A nanobody against a putative HTH-type regulator, edit by edit

The target is a putative HTH-type transcriptional regulator from Actinomycetes: MRSLTAIASALGTSAQALMAAAEANVPLVEPVSVVRHDTVAVDSPGGSVRSLVRGARAMLPSEYTGAPASFHDYFQHDGEEFVYVVSGRIEVDVDGVLHTVAAGESVYYAGGVRHRWRGLDGEQVRLVVVQQNA

The starting nanobody, numbered sequentially along the chain, is: QVQLQESGGGLVQPGGSLRLSCAASGRIFNPLGTSWFRQAPGKEREFVAVAVTKNGKTFYADSVQGRFTVSRDDAKNTVYLQMNSLKPEDTAVYYCAILQQLQPLVEWLYWGQGTQVTVSS

The predicted pose of the binder on its target:
């Protein structure tokens, strides 16, 4: 079997992110799940993310710790998305229109709208991001 | 909602060939890659092949290297798996899967419904 790391690198991702995606796709029918601080995060030099639900649900909430200081390529998907800033400040680019979102504030955008965010002023950022599973 | 549907499965004799197709019924923006998996009765689902979107590189499980070819037709938004020199060990339900990056560090794997491939005399 070829190395998962080599395949992930060729795909522009990490083995960690691939394994997290595989776990997230498991269909679960349990009506209640509690996520504690023991869930596995996907890490990078610019920050980390962990899922706040188990399995494939209609809502896909995640917690980000950290954000890159500069914009990268746009993300785009059919599901609508909600971003709440727990701490720090971010700049969100929604299809070319910039919004500054600070702690206690949020931004929403409809599915299909390209978006990206970056951290501001070197502040430690924490976000809760909820994406519709479309 | 995004759904994937495989086609082209069937019954074939050892040494024969089949071409599987995978079509998406919705939009998957900027996928990272498109892959094929298979699951034989009583076994875990296993990786077969992947085509990387960015550069077109392909990777194969050792058991199918040289016999299977994954390709895509961007105009038709369709992915193919050409299976040559089929063996009874290739009997399985074949699934296509498309990997999309949804957010920084967060990826989603869309699965198809599966198509049966049976290789027997």
């Amino acid at each position: 079997m070829r190395s998962l790391t080599a395949i992930a690198s060729a795909l522009g991702t990490s083995a960690q992110a691939l394994m997290a995606a595989a776990e997230a796709n498991v269909p679960l029918v349990e009506p209640v799940s509690v996520v504690r601080h023991d869930t596995v995060a996907v890490d990078s030099p610019g920050g980390s993310v962990r899922s706040l639900v188990r399995g494939a649900r209609a809502m896909l909430p995640s917690e980000y710790t950290g954000a890159p200081a500069s914009f990268h390529d746009y993300f785009q998907h059919d599901g609508e998305e909600f971003v709440y800033v727990v701490s720090g400040r971010i700049e969100v680019d929604v299809d070319g229109v910039l919004h500054t979102v600070a702690a206690g504030e949020s931004v929403y955008y409809a599915g299909g709208v390209r978006h990206r965010w970056r951290g501001l002023d070197g502040e430690q950022v924490r976000l809760v991001v909820v994406q519709q599973n479309a | 909602q995004v759904q994937l549907q495989e086609s082209g499965g069937g019954l074939v004799q050892p040494g024969g060939s089949l071409r599987l197709s995978c079509a998406a019924s919705g939009r998957i923006f900027n996928p990272l890659g498109t892959s094929w998996f298979r699951q034989a009765p009583g076994k875990e689902r296993e990786f077969v092949a992947v085509a990387v979107t960015k550069n077109g590189k392909t990777f194969y499980a050792d058991s199918v290297q040289g016999r299977f070819t994954v390709s895509r037709d961007d105009a038709k938004n369709t992915v193919y798996l050409q299976m040559n020199s089929l063996k009874p060990e290739d009997t399985a339900v074949y699934y296509c899967a498309i990997l999309q990056q949804l957010q920084p560090l967060v990826e989603w794997l869309y699965w198809g419904q599966g198509t049966q491939v049976t290789v027997s005399s």

The site has two parts. A helical face, including target Ile7, Ala10, Leu11 and Leu18, meets the binder's CDR2, framework and part of CDR3. Beside it, strands and loops carrying target Val49, Tyr64, Phe75, His77 and Glu81 receive the middle of CDR3. All structures and binding changes here are computed, not measured. Each mutant is compared with its parent, the best design so far.

The first mutant combines Arg27→Ala, Val52→Leu, Leu109→Lys and Tyr110→Phe, and its predicted grip on the target loosens sharply. In the parent, Arg27 forms a salt bridge with target Asp78, Val52 sits against target Ala10 and Leu11, and the Leu109 backbone hydrogen-bonds to target Asn25. Binder Tyr110 has no consistent partner. The mutant cannot be placed reliably, so its new contacts are unknown.

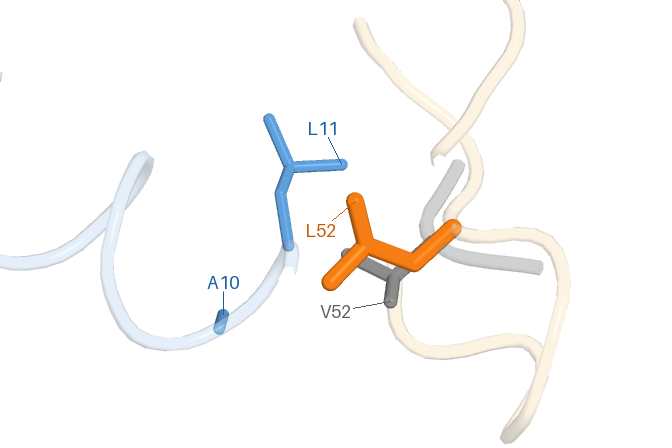
Val52→Leu near target Ala10 and Leu11, overlaid on the parent's pose, with the old side chain gray, the new one orange and target residues blue. The close-ups each come from a single predicted structure, whose polar contacts are dashed; the discussion ignores those that don't recur across predictions.

Under Val52→Leu alone, predicted affinity goes down steeply. Valine in this CDR2 position rests on target Ala10 and Leu11, whereas leucine yields no dependable complex. Both are hydrophobic, so the likely problem is too little room against the helix.

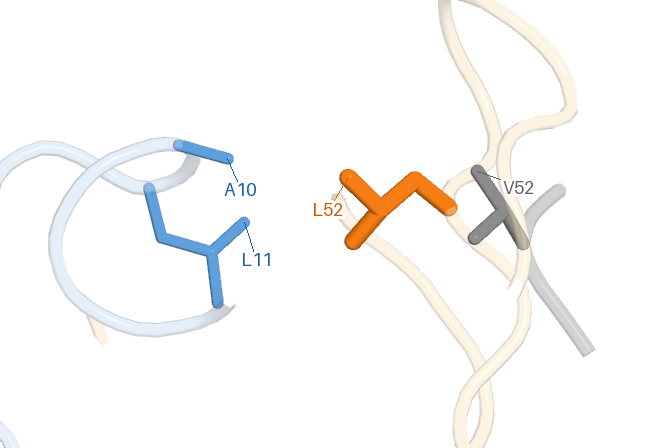
Val52→Leu beside target Ala10 and Leu11.

Arg27→Tyr, Phe29→Ser, Val50→Tyr and Leu102→Ser together are predicted to bind far more weakly than the parent. CDR1 gives up its salt bridge and the ring lying along target Gln76, His77 and Asp78. CDR3 loses a leucine touching target His77 and Gln131, while CDR2 gains bulk near target Ile7 and Leu11. No clear binding mode emerges, and any of these edits could be responsible.

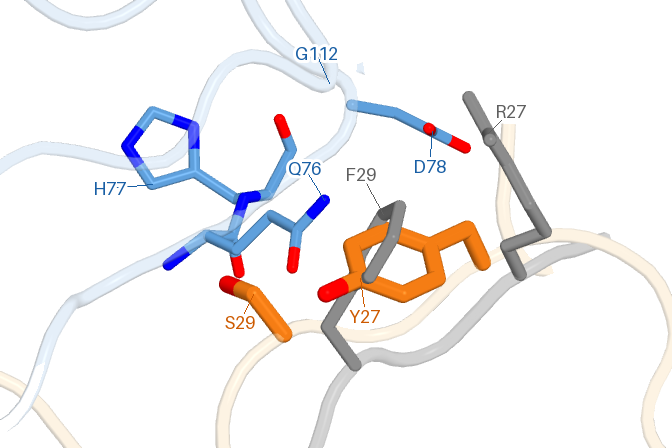
Phe29→Ser and Arg27→Tyr, overlaid on the parent's pose, near target Gln76, His77, Asp78 and Gly112.

Under Leu99→Gln, interaction with the target is expected to be strongly disfavoured. This CDR3 leucine touches target Leu18, and with glutamine the binder's placement becomes uncertain. Presumably a polar amide is costly to bury against that greasy surface.

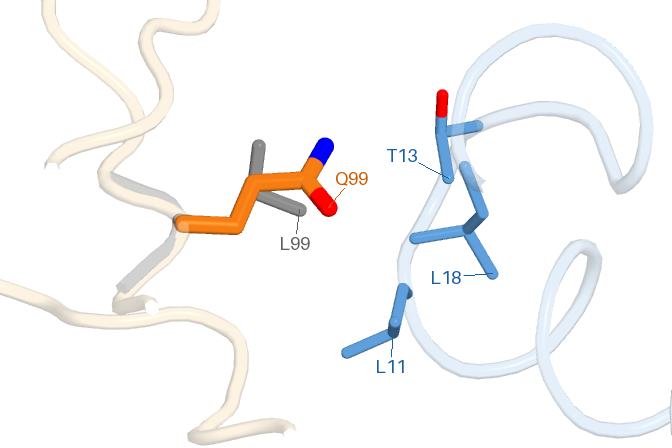
Leu99→Gln with target Leu11, Thr13 and Leu18.

The mutant with Phe29→Leu, Pro104→Ser, Leu105→Tyr and Glu107→Asp is predicted to bind much less strongly. In the parent, Pro104 nestles among target Tyr64, Phe75 and Trp117, Leu105 lies across target Val42, Ser44, Ser48 and Val49, and Glu107 hydrogen-bonds to target Thr13. Disturbing these CDR3 contacts along with binder Phe29 leaves no trustworthy structure, and the effects cannot be separated.

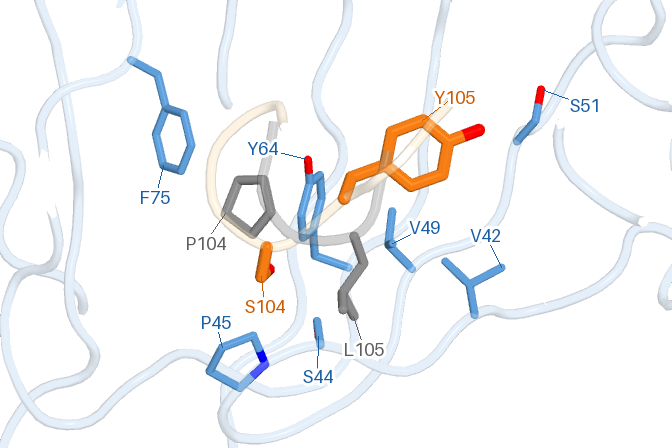
Leu105→Tyr and Pro104→Ser near target Val42, Ser44, Val49, Tyr64 and Phe75.

Leu102→Tyr greatly destabilizes the modelled complex. The parent's leucine fits against target His77 and Gln131, and the mutant finds no settled position. A broad, rigid ring may not suit that space.

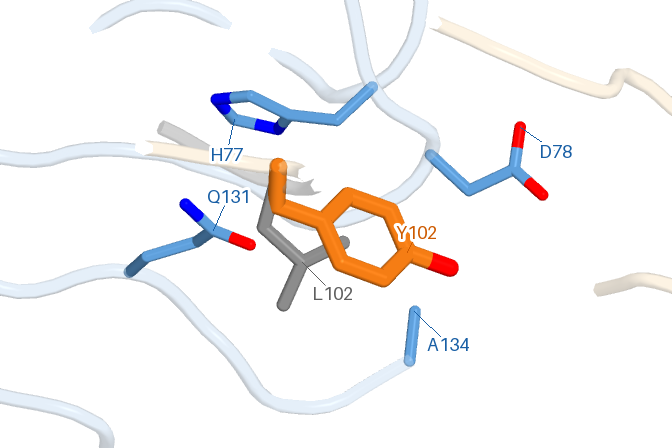
Leu102→Tyr with target His77, Asp78, Gln131 and Ala134.

With Pro104→Tyr, the predicted grip tightens, and this mutant becomes the parent. Tyrosine keeps contact with target Tyr64 and Phe75 and reaches target Ser44 and Pro45, giving up proline's contact with Trp117 and its backbone hydrogen bond to Tyr64. The larger side chain plausibly covers this aromatic patch better. The binder also shifts, its Leu99 trading target Leu18 for Leu11, so the gain may not be purely local.

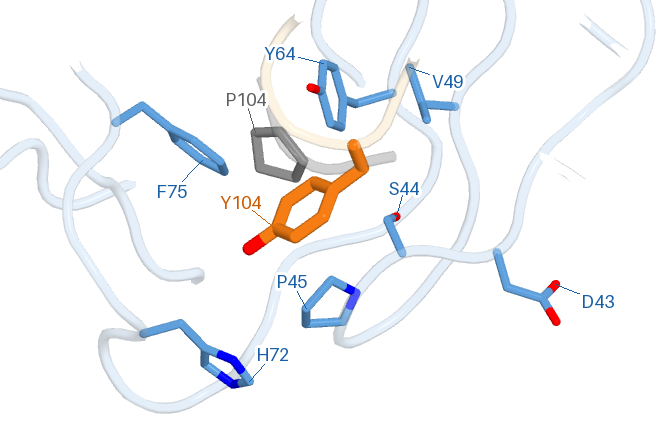
Pro104→Tyr among target Ser44, Pro45, Tyr64 and Phe75.

Under Glu107→Leu, predicted affinity holds roughly steady. In this parent the glutamate only grazes the target, while leucine settles against target Thr13, Ala17 and Leu18. However, the binder moves again, and its Phe29 leaves target Asp78 and its Leu102 leaves target Leu60. Gains and losses seem to cancel, and the parent stays.

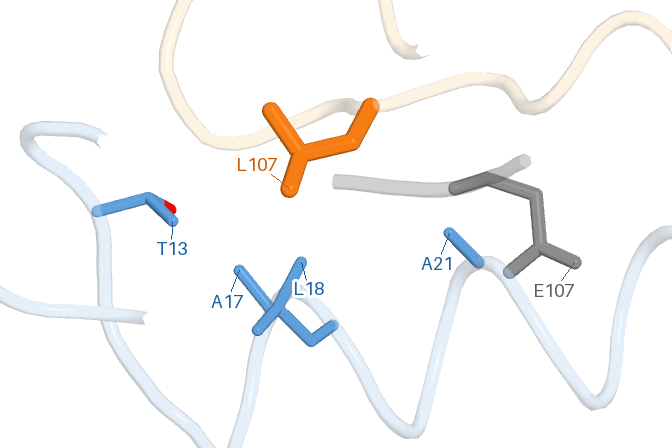
Glu107→Leu, with the parent overlaid on the new pose, near target Thr13, Ala17, Leu18 and Ala21.

Against the parent, Trp108→Pro is computed to be far weaker. The CDR3 tryptophan covers target Leu18, Ala21 and Ala22, and the mutant has no convincing placement. Proline both removes a large hydrophobic surface and constrains the backbone, and either could explain the loss.

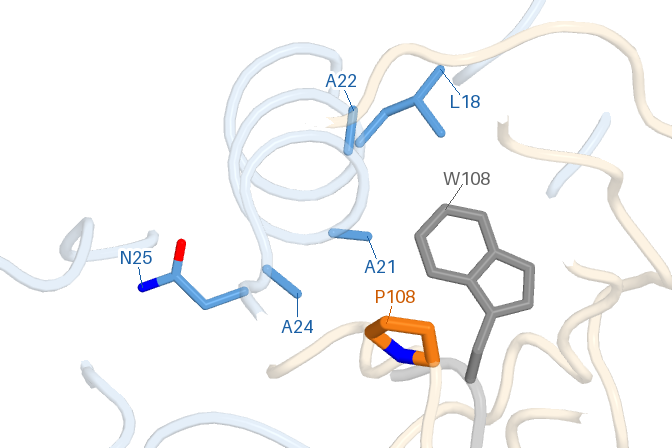
Trp108→Pro with target Leu18, Ala21, Ala22, Ala24 and Asn25.

Under Leu32→Met, Val106→Leu, Trp108→Thr and Tyr110→Trp, binding is predicted to be heavily disfavoured. The parent's Leu32 skims target Leu11 and Thr13, its Val106 meets target Thr13 and Ala17, and its Tyr110 hydrogen-bonds to the backbone of target Ala134. Losing binder Trp108 again is a reasonable suspect, but the other edits and an unresolved binding mode leave that open.

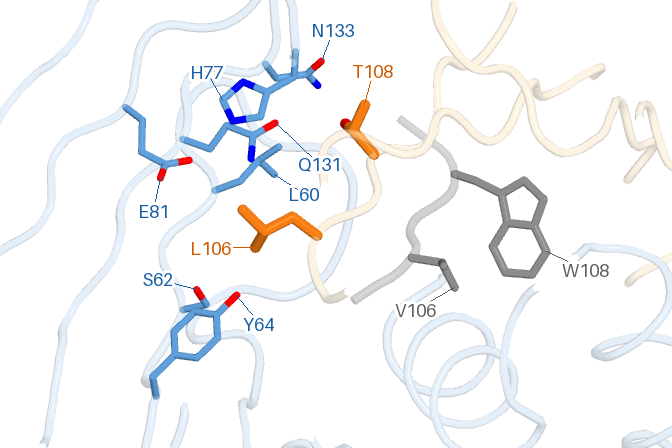
Trp108→Thr and Val106→Leu, overlaid on the parent's pose, near target Leu60, Tyr64, His77, Glu81 and Asn133.

The mutant with Leu99→Ile, Leu102→Arg, Glu107→Leu and Leu109→Ile is predicted to bind more strongly, and all four CDR3 edits carry forward. Ile99 touches target Leu18 as well as Leu11. Arg102 leaves target Leu60 to lie against target His77, bonding to it through its own backbone, and also hydrogen-bonds to the backbone of target Ala134. Leu107 meets target Thr13, Ala17 and Leu18, and Ile109 moves from target Leu60 and Asn133 to Ala21 and Ala22.

As the binder shifts, its framework Phe37 and Phe47 reach target Ile7 and its Arg27 loses the salt bridge. Better hydrophobic coverage of the helices may contribute, but no single edit earns the credit, and Glu107→Leu alone makes little predicted difference.

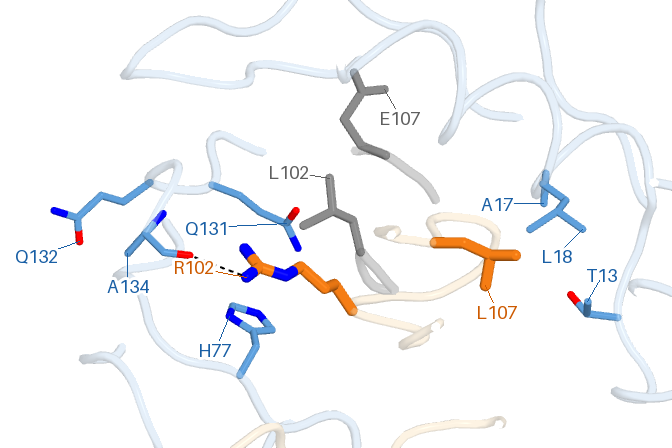
Leu102→Arg and Glu107→Leu with target Thr13, Ala17, Leu18, His77 and Ala134.

Val52→Pro stabilizes the modelled complex and is kept. Valine rests on target Ala10, whereas proline only brushes Ala10 and Leu11. The new contacts belong to binder Val50, now against target Ile7 and Ala10. A compact residue may let CDR2 sit closer to the helix, which would also fit the leucine result.

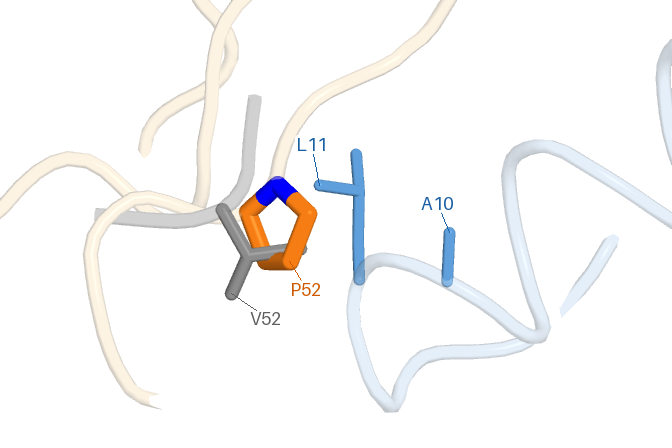
Val52→Pro beside target Ala10 and Leu11.

With Pro52→Tyr, Ile99→Ser, Arg102→Met and Ile109→Leu, the predicted grip loosens greatly. These edits put bulk beside target Ala10, shrink the side chain covering target Leu11 and Leu18, remove the arginine that reaches target Ala134, and change the branching against target Ala21 and Ala22. The mutant's pose is too uncertain to show which matters most.

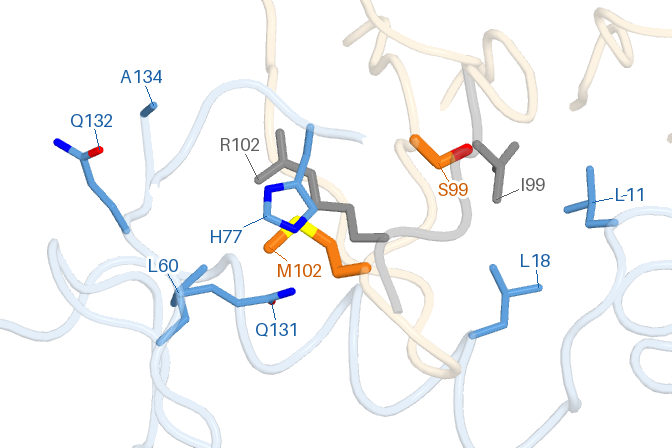
Arg102→Met and Ile99→Ser near target Leu11, Leu18, His77 and Ala134.

Under Gly33→Val, Phe59→Val, Arg102→Leu and Tyr104→Ile, predicted affinity goes far down. In the parent, CDR1 Gly33 lies just within reach of target Leu11, CDR2 Phe59 touches target Ala6, and Arg102 and Tyr104 hydrogen-bond to target Ala134 and Ser44 respectively. Crowding and lost contacts are both possible causes, with no reliable structure to decide between them.

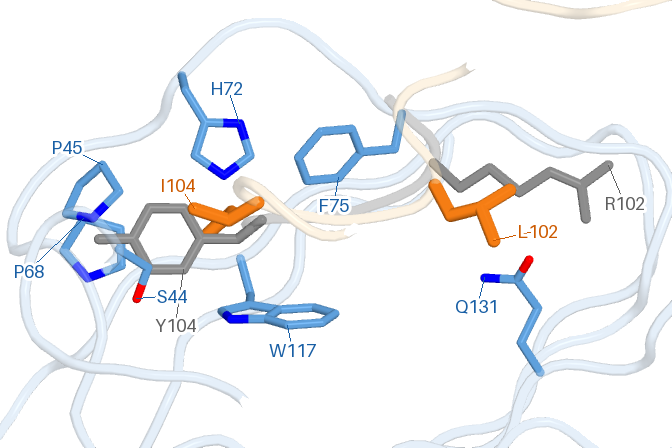
Tyr104→Ile and Arg102→Leu near target Ser44, Pro68, Phe75, Trp117 and Gln131.

The Tyr104→Ile single mutant is predicted to bind about as strongly as the parent, which stays. Isoleucine loses the hydrogen bond to target Ser44, keeps the backbone bond to target Tyr64 and the contacts with Tyr64, Pro68 and Phe75, and adds target Trp117. Hydrophobic bulk therefore seems to matter more than the ring or hydroxyl, and this edit alone cannot explain the previous mutant's loss.

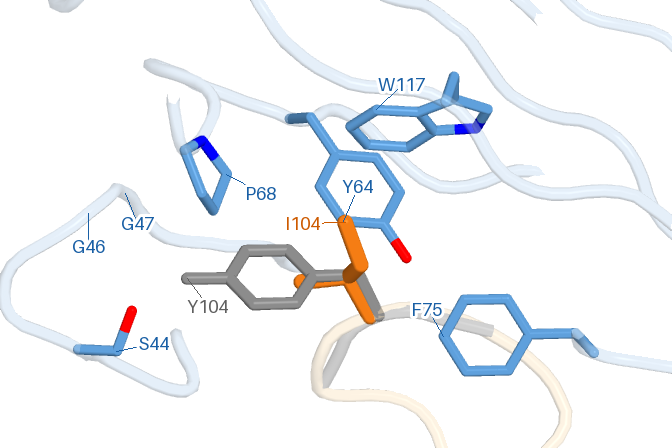
Tyr104→Ile among target Ser44, Tyr64, Pro68, Phe75 and Trp117.

The best design carries Val52→Pro, Leu99→Ile, Leu102→Arg, Pro104→Tyr, Glu107→Leu and Leu109→Ile. Its interface is confidently modelled, and it is predicted to bind far better than the start.

Its sequence is: QVQLQESGGGLVQPGGSLRLSCAASGRIFNPLGTSWFRQAPGKEREFVAVAPTKNGKTFYADSVQGRFTVSRDDAKNTVYLQMNSLKPEDTAVYYCAIIQQRQYLVLWIYWGQGTQVTVSS

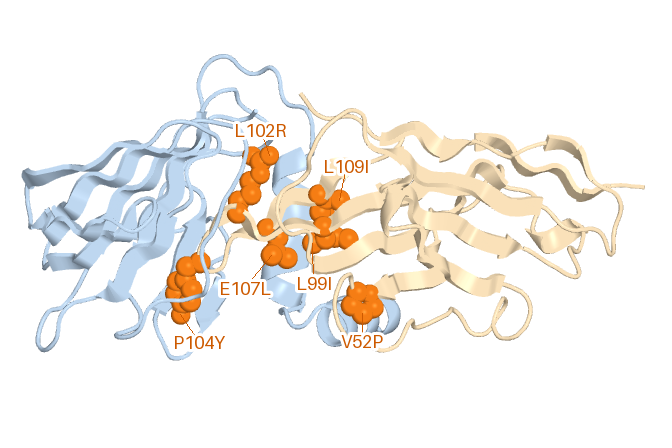
The final complex, with the target pale blue, the binder pale orange and side chains that differ from the start as orange spheres.

The predictions favour a CDR3 spanning both parts of the site. On the target's helices, they favour aliphatic side chains at binder position 99 and, in combination, at 107 and 109, supported by binder Phe37, Phe47 and Val50, with a compact proline at 52. Against target Tyr64 and Phe75, they favour a sizeable, largely hydrophobic residue at 104, either tyrosine or isoleucine. Binder Arg102 and Gln103 supply hydrogen bonds around target His77 and Glu81, and binder Leu105 covers the strands, though none of the three is tested alone. Binder Trp108, finally against target Leu60 and Asn133, looks worth keeping. The clearest things to avoid are leucine at 52, polar glutamine at 99, tyrosine at 102 and proline at 108, each enough on its own to cause a large predicted loss.